Redesigning a minibinder against a bacterial DUF6922 domain-containing protein

Target sequence: MGNSEDKLKLNKQKVFRINWNFTEKVSIPGSFKDYLWEYKDFAPLEILIKRVLQYGNFEEIKEIFELYPDETFQIALKYPDIRRGVKFWIKKWKGSTI

Starting binder, 84 residues: SMTLYDILKNNYSPKEAAKALAKALKNYRKKPTDEAEGIFFASVNVLIKKLEGEDKKKAEKLAQMPDDYEYTKKAIKVLEKMAQ

Predicted starting complex, target first:
Amino acid sequence: MGNSEDKLKLNKQKVFRINWNFTEKVSIPGSFKDYLWEYKDFAPLEILIKRVLQYGNFEEIKEIFELYPDETFQIALKYPDIRRGVKFWIKKWKGSTI
Amino acid sequence: SMTLYDILKNNYSPKEAAKALAKALKNYRKKPTDEAEGIFFASVNVLIKKLEGEDKKKAEKLAQMPDDYEYTKKAIKVLEKMAQ
């Protein structure tokens, strides 16, 4: 009777309440603009990374990690709605810093 | 160490890649680890690049696969058909 909708709304509320650590605005790479529909040319780094991890393909996720390795690592671990397989790659790449 | 993703980036046909991915999902169903999910996510991206038309759309849907064990049954059937 709405349990699935209630759980979805609760998950959105939990993510919405997560404090942002990376509020500086950065230029949005052209390949990521479709993920940041409410922004024009610049977005806070927090939401840029979060959206790429959430919606991006494998190569885009690798790209955002290469641009912002420490920030991507922290965001990947912070948000519960990022897929386990994405978290796996971010952890693996962070551990291979040579 | 070399993953399935590393292997499939080389000269594999779409049918060969689909066969390998179906086997990987069968193994994932036996031992569903974060690593297995991550490797499948990366590897299916390689298959997508080798496909066109409806098969490409099907593979793109597989890449959006949630942590849903039941969905892997359907995904294996799709991949096995592509491998024929």

All structures and binding effects described here were computed with a model, and none was measured.

Round 1. Against the starting design, p.Tyr5Val/p.Ile39Leu/p.Lys49His was predicted to make a much poorer binder. The binder's Tyr5 had packed on the target's Phe58, and its Lys49 had formed a salt bridge with the target's Glu59. Neither replacement kept a steady contact, probably because valine is short and histidine is both shorter than lysine and mostly uncharged. Position 39 remained peripheral, and the starting design was kept.

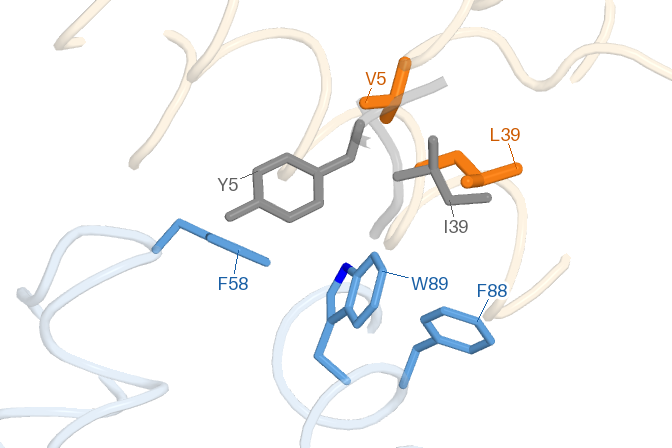
The binder's p.Tyr5Val/p.Ile39Leu near the target's Phe58, Phe88 and Trp89, with old side chains in gray, new ones in orange and target residues in blue. In every panel, a dashed line is a polar contact in that particular model; the text goes by what most predictions agree on, which may be fewer bonds.

Round 2. The p.Phe41Thr/p.Asn45Tyr/p.Lys49His variant was set against the starting design, and its predicted binding was far inferior. The model could not place it reliably, so only the old contacts offered clues. Phe41, on binder helix 3, had packed against the target's Asn57, Phe58, Ile61, Arg83 and Val86, a patch that a small, polar threonine would struggle to cover. Binder Asn45, which had rested on the target's Phe58, also became much bulkier.

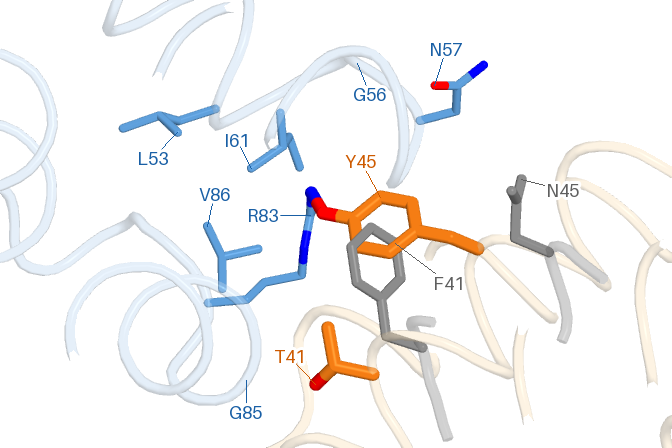
The binder's p.Phe41Thr/p.Asn45Tyr near the target's Asn57, Ile61, Arg83 and Val86.

Round 3. When p.Asp34His/p.Glu37Tyr/p.Ile39Asn was assessed, it was predicted to bind much less strongly than the starting design, with no dependable pose. The binder's Asp34 and Glu37 had both formed salt bridges with the target's Arg84. Removing both negative charges plausibly left that arginine short of partners, although the polar replacement of binder Ile39 may also have mattered.

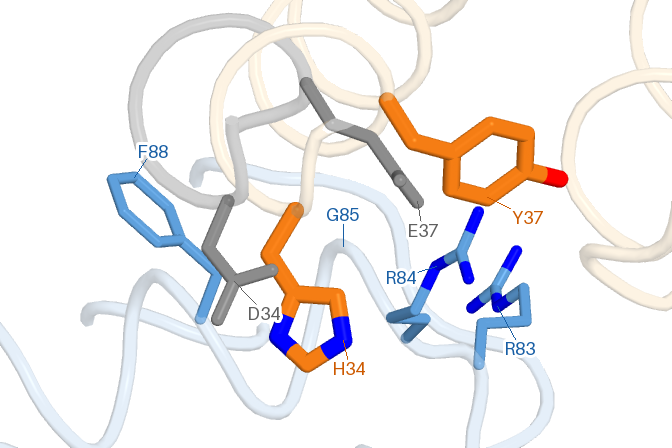
The binder's p.Asp34His/p.Glu37Tyr near the target's Arg83, Arg84, Gly85 and Phe88.

Round 4. In the model, p.Gly38Ala/p.Phe41Glu/p.Val46Ala appeared highly detrimental to binding relative to the starting design, and the complex was uncertain. The backbone of binder Gly38 had accepted a hydrogen bond from the target's Trp89, an approach that even a methyl group might crowd. Glutamate at 41 offered a charge to a largely nonpolar patch. Binder Val46 had made no steady contact.

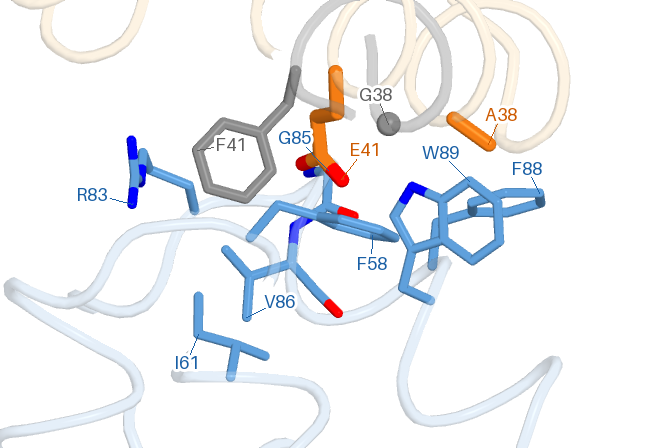
The binder's p.Gly38Ala/p.Phe41Glu, laid onto the earlier pose, near the target's Phe58, Ile61, Val86 and Trp89.

Round 5. Compared with the starting design, p.Glu35Asp/p.Phe41Leu/p.Asp67Gln was predicted to leave the binder much poorer. Binder Leu41 reached only the target's Phe58 and Val86, suggesting that a hydrophobic side chain without the ring's breadth was insufficient. Neutral Gln67 also gave up the salt bridge to the target's Arg84, while Asp35 packed on the target's Phe88 as glutamate had.

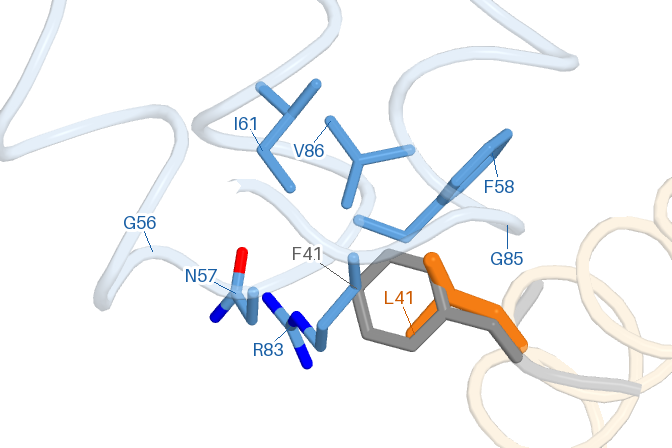
The binder's p.Phe41Leu near the target's Asn57, Phe58, Ile61, Arg83 and Val86.

Round 6. The p.Glu37Ser/p.Ala42Val/p.Asp67Ser variant was set against the starting design, and its computed binding was inferior. Both serines forfeited salt bridges to the target's Arg84. Binder Val42 still packed on the target's Phe58 and Trp89, but Tyr5 lost contact with that phenylalanine. Lost charge pairing, crowding by valine or both could have been responsible.

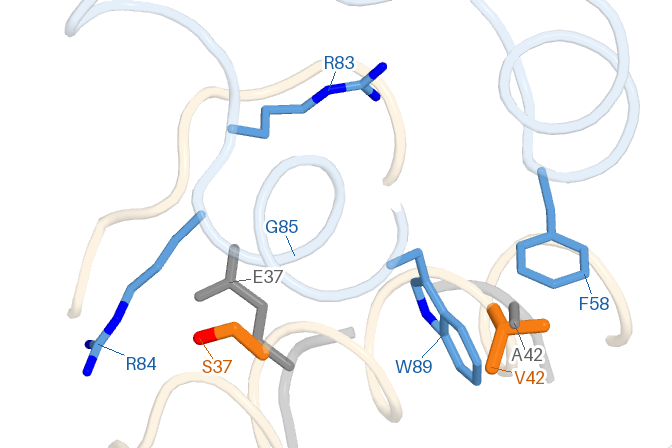
The binder's p.Glu37Ser/p.Ala42Val near the target's Phe58, Arg84, Gly85 and Trp89.

Round 7. On assessment, p.Phe41Glu/p.Ala42Val/p.Ala63Val was expected to bind far less strongly than the starting design, and no reliable pose emerged. The binder again lost its ring at 41, while both alanines gained branches. Ala42 had sat against the target's Phe58 and Trp89, and the backbone of Ala63 had hydrogen-bonded to the target's Arg83, so added bulk may have disturbed either contact.

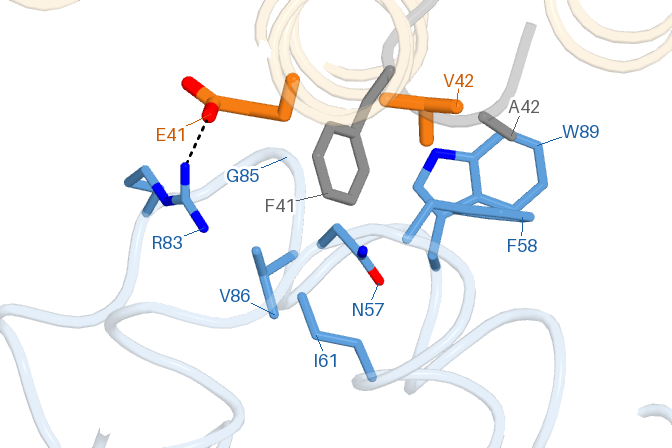
The binder's p.Phe41Glu/p.Ala42Val near the target's Phe58, Ile61, Val86 and Trp89.

Round 8. Relative to the starting design, p.Glu37Asp/p.Asp55Glu/p.Thr72Ser appeared beneficial to predicted binding. Binder Glu37 had paired with the target's Arg84. Asp37, one carbon shorter, paired with the target's Arg83 instead, still packed on Arg84 and Gly85, and added a hydrogen bond to the Gly85 backbone. Binder positions 55 and 72 made no steady contact before or after, making Asp37 the likeliest contributor, though it was not tested alone. This variant became the best design so far.

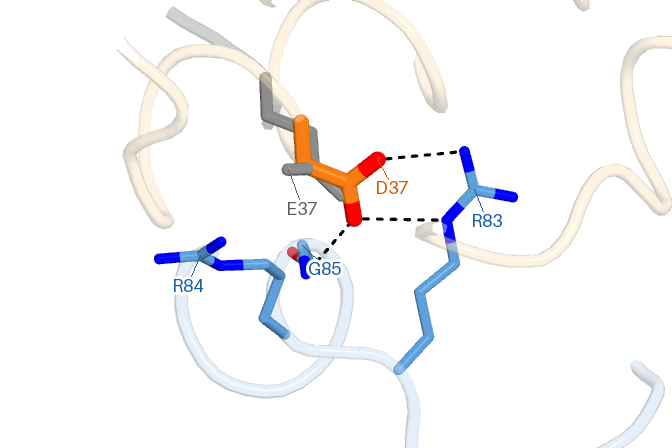
The binder's p.Glu37Asp near the target's Arg83, Arg84 and Gly85.

Round 9. Against the best design so far, p.Thr3Asp/p.Phe40Met/p.Glu60Gln was predicted to make a better binder. Thr3, in the binder's opening loop, had lacked a steady contact, whereas Asp3 formed a salt bridge with the target's Lys62 and packed on its Trp89. Nearby, binder Tyr5 gained a hydrogen bond and Lys9 a salt bridge to the target's Glu59, although Asn45 lost its hydrogen bond there. Met40 only grazed the target and Gln60 made no steady contact, so the gain may have come from anchoring the binder's N-terminal end. All three substitutions were carried forward.

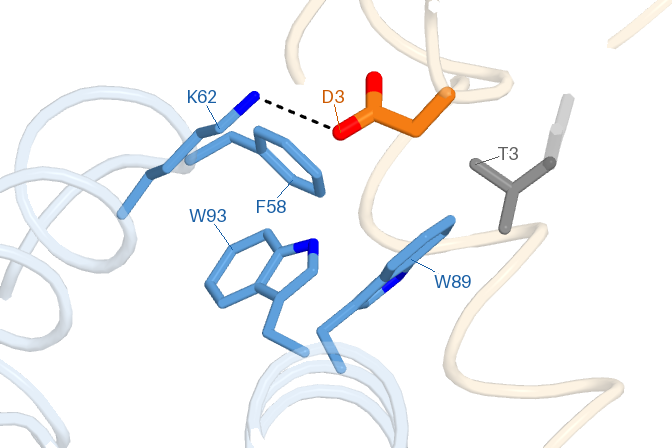
The binder's p.Thr3Asp, with the old binder laid onto the new pose, near the target's Phe58, Lys62, Trp89 and Trp93.

Round 10. The p.Asn10Glu/p.Lys23Glu/p.Ser43Thr variant was set against the best design so far, and its modelled binding was superior. None of these binder positions touched the target steadily, before or after, so their contacts did not explain the gain. The variant became the new best design so far.

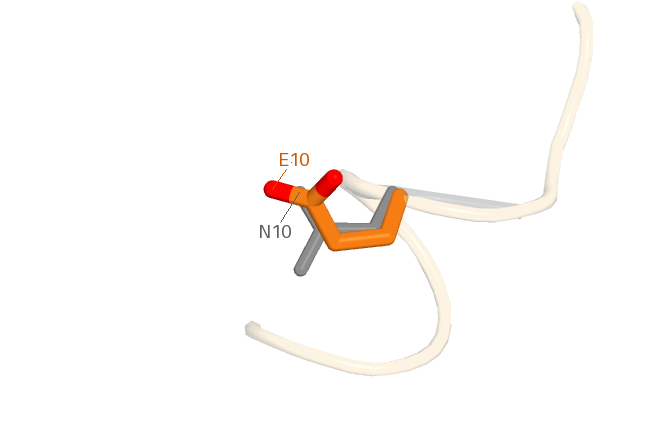
The binder's p.Asn10Glu, with no target residue close enough to be drawn.

Round 11. When p.Tyr5Phe/p.Asp34Lys/p.Glu35Lys was assessed, it was predicted to bind much less strongly than the best design so far, and could not be positioned with confidence. Binder Asp34 had bridged the target's Arg84 and Lys91, while Glu35 had packed on its Phe88. Two lysines would be expected to repel this positive region. Binder Phe5 also lacked the hydroxyl suited to hydrogen bonding with the target's Glu59.

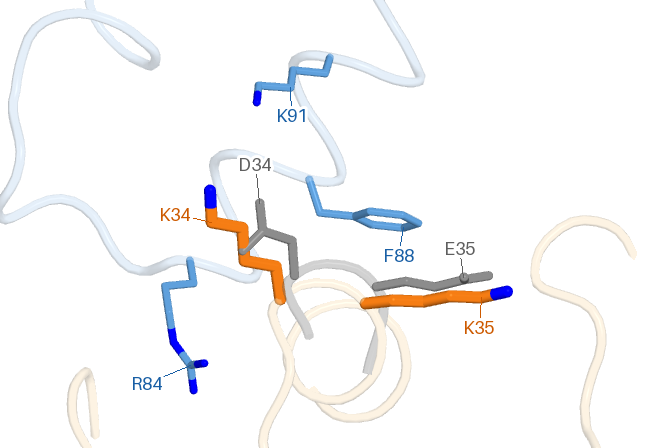
The binder's p.Asp34Lys/p.Glu35Lys near the target's Arg84, Phe88 and Lys91.

Round 12. In the calculations, p.Pro32Gln/p.Phe41Glu/p.Asn45Glu appeared strongly detrimental to binding beside the best design so far. Binder Glu41 found a salt bridge with the target's Arg83, but the ring's packing was gone, and one ion pair apparently could not make up for it. Binder Glu45 lost asparagine's hydrogen bond to the backbone of the target's Phe58. Gln32 preserved the backbone hydrogen bond to the target's Arg84.

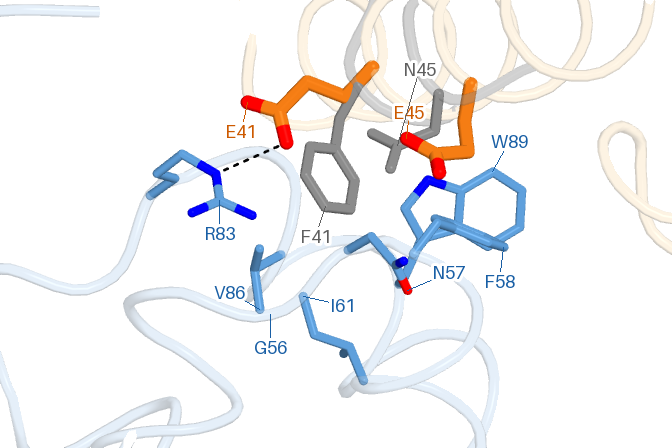
The binder's p.Phe41Glu/p.Asn45Glu near the target's Asn57, Phe58, Ile61, Arg83 and Val86.

Round 13. Against the best design so far, p.Asp3Tyr/p.Phe41Leu/p.Asn45Thr was predicted to give a far poorer binder. Tyr3 made no steady contact, forfeiting the salt bridge to the target's Lys62, and binder Tyr5 let go of the target's Phe58 and Glu59. Binder Leu41 packed only on that phenylalanine. Thr45 kept the hydrogen bond to its backbone, which made positions 3 and 41 the stronger suspects.

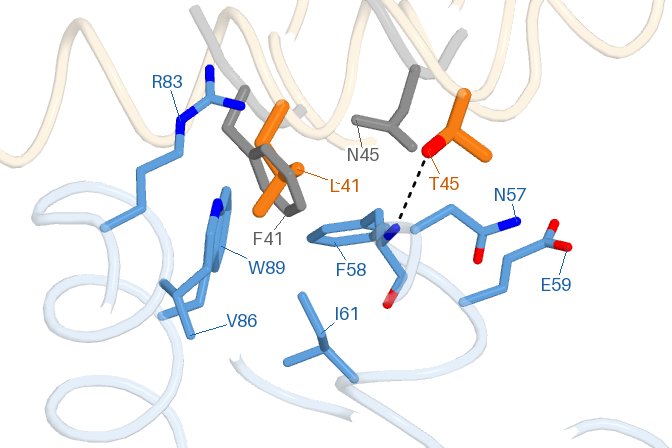
The binder's p.Phe41Leu/p.Asn45Thr near the target's Asn57, Phe58, Glu59, Ile61 and Val86.

Round 14. The p.Asp37Glu/p.Met40Lys/p.Pro66Ile variant was set against the best design so far, and its predicted binding was inferior. Binder Glu37 merely packed on the target's Gly85, without aspartate's backbone hydrogen bond or its salt bridge to the target's Arg83. That arginine also lost the packing of binder Pro66 and the hydrogen bond from Ala63. The positive charge of binder Lys40 may have been unwelcome nearby.

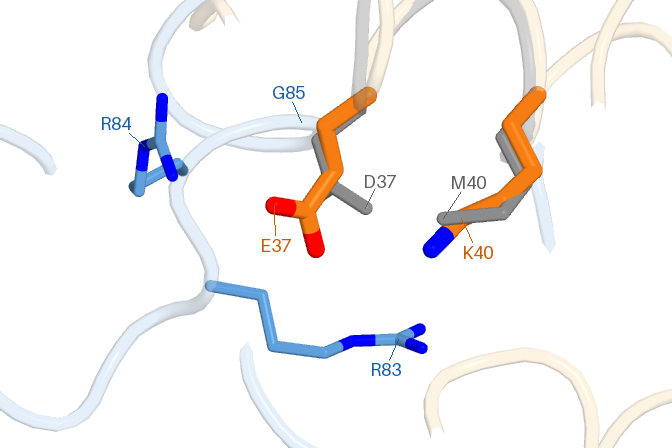
The binder's p.Asp37Glu/p.Met40Lys near the target's Arg83, Arg84 and Gly85.

Round 15. On assessment, p.Asp3Thr/p.Asp37Glu/p.Lys61Ile was expected to bind far less strongly than the best design so far. Binder Thr3 packed on the target's Lys92 instead of engaging its Phe58, Lys62 and Trp89. This time binder Glu37 did hydrogen-bond to the target's Gly85, but it paired with Arg84 rather than Arg83. Together with round 14, this suggested that aspartate's advantage lay in engaging Arg83. Binder position 61 made no steady contact in either form.

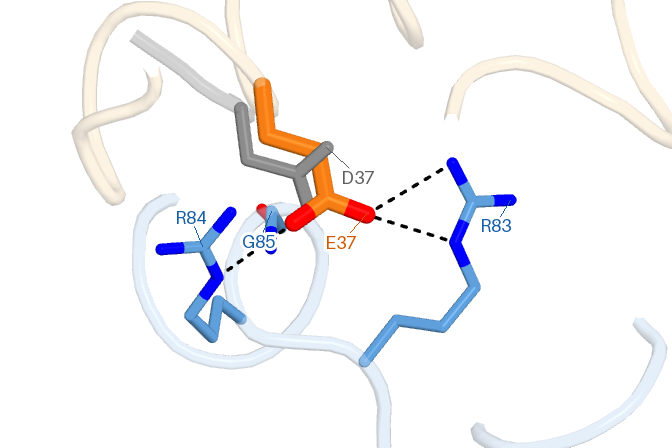
The binder's p.Asp37Glu near the target's Arg83, Arg84 and Gly85.

Round 16. Relative to the best design so far, p.Asp3Ala/p.Pro32Lys/p.Gly38Glu appeared very detrimental to modelled binding, and the pose was unreliable. Binder Ala3 had no charge to offer the target's Lys62, and Lys32 added a positive one near the target's Arg84. Glutamate at 38 probably also crowded the backbone's close approach to the target's Trp89.

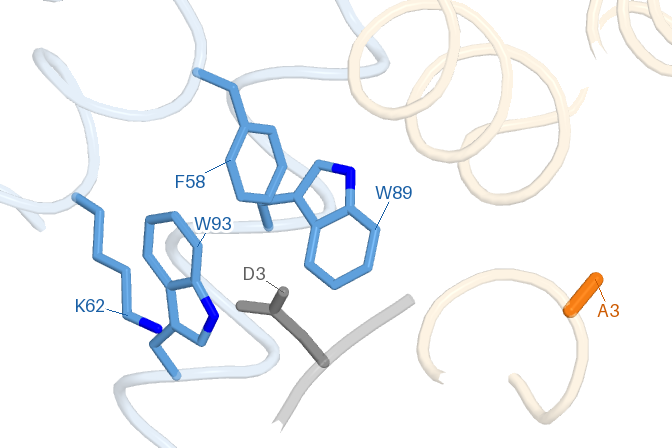
The binder's p.Asp3Ala, laid onto the earlier pose, near the target's Phe58, Lys62, Trp89 and Trp93.

Round 17. Compared with the best design so far, p.Leu4Arg/p.Glu35Asp/p.Phe41Gly was predicted to leave the binder much poorer, with no trustworthy complex. Glycine removed the binder's broadest contact and tends to destabilize helices. Binder Leu4, which had packed on the target's Trp89, became charged, and position 35 was shortened beside the target's Phe88.

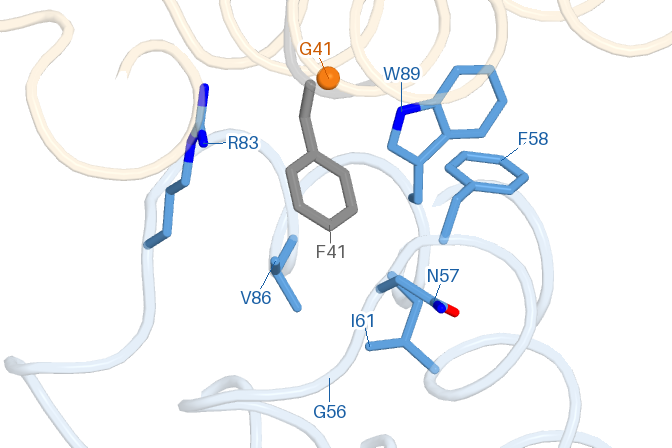
The binder's p.Phe41Gly, laid onto the earlier pose, near the target's Asn57, Phe58, Ile61, Arg83 and Val86.

Round 18. The p.Tyr28Leu/p.Ala42Gly/p.Asn45Ser variant was set against the best design so far, and its computed binding was far inferior. Without alanine's methyl group, binder Gly42 only brushed the target's Phe58 and Trp89. Ser45 lost the packing on the target's Asn57 and the hydrogen bond to the Phe58 backbone. Both probably left the surface underfilled, while binder position 28 stayed marginal.

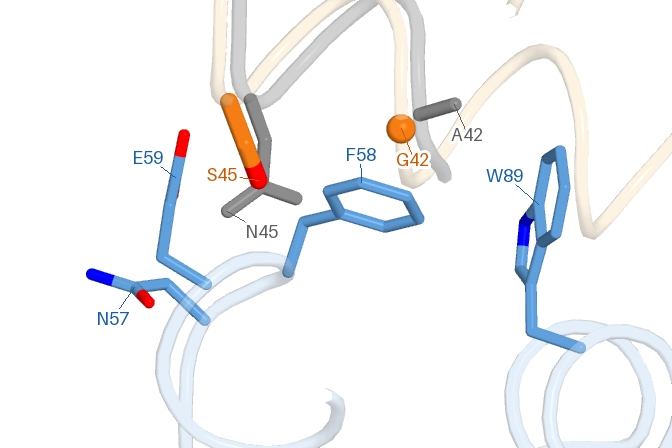
The binder's p.Ala42Gly/p.Asn45Ser near the target's Asn57, Phe58, Glu59 and Trp89.

Round 19. When p.Leu4Glu/p.Ala42Thr/p.Pro66Glu was assessed, it was predicted to bind much less strongly than the best design so far. Binder Thr42 kept its packing and added a hydrogen bond to the target's Trp89, yet Glu4 scarcely touched that ring and Glu66 lost proline's contact with the target's Arg83. Binder Asp3, though unchanged, lost its hold on the target's Phe58, Lys62 and Trp89, perhaps because hydrophobic Leu4 had helped seat it.

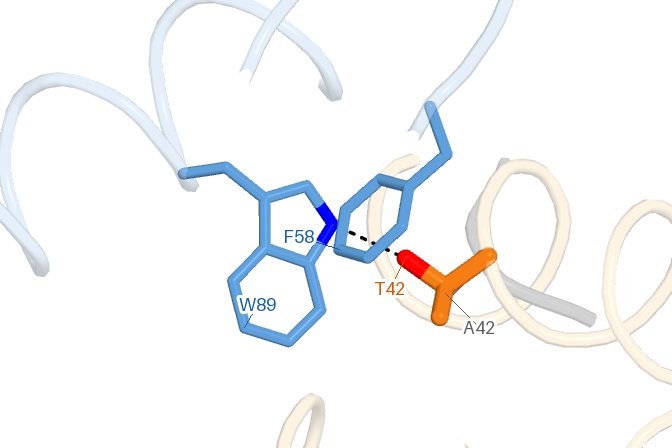
The binder's p.Ala42Thr near the target's Phe58 and Trp89.

The best design overall came from round 10 and combined the substitutions of rounds 8, 9 and 10. It had a confidently modelled interface and was predicted to bind far better than the start.

Final binder: SMDLYDILKENYSPKEAAKALAEALKNYRKKPTDEADGIMFATVNVLIKKLEGEEKKKAQKLAQMPDDYEYSKKAIKVLEKMAQ

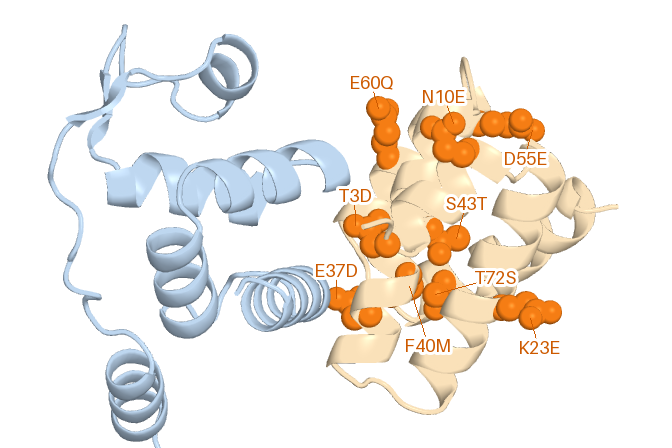
The whole final complex, with the target in pale blue, the binder in pale orange and side chains that differ from the start as orange spheres.

Because substitutions always came in groups, preferences at single positions remained inferences. The predictions favored an interface centered on binder helix 3, with the broad aromatic ring of Phe41 covering the target's Phe58, Ile61 and Val86. Around it, they favored Gly38 for a close approach to the target's Trp89, Ala42 for a small nonpolar fit against its Phe58 and Trp89, and Asn45 for a hydrogen bond to the Phe58 backbone.

Around this core, the predictions favored complementary charges: binder Asp34 for the target's Arg84 and Lys91, the short Asp37 for its Arg83, Asp3 and Asp6 for its Lys62, and Lys9 and Lys49 for its Glu59. Binder Leu4, Tyr5 and Pro66 supplied packing at the edges. They disfavored variants that shrank or charged position 41, enlarged 38, resized 42, lengthened 37, removed the acid at 3, or brought positive charge toward the target's arginines.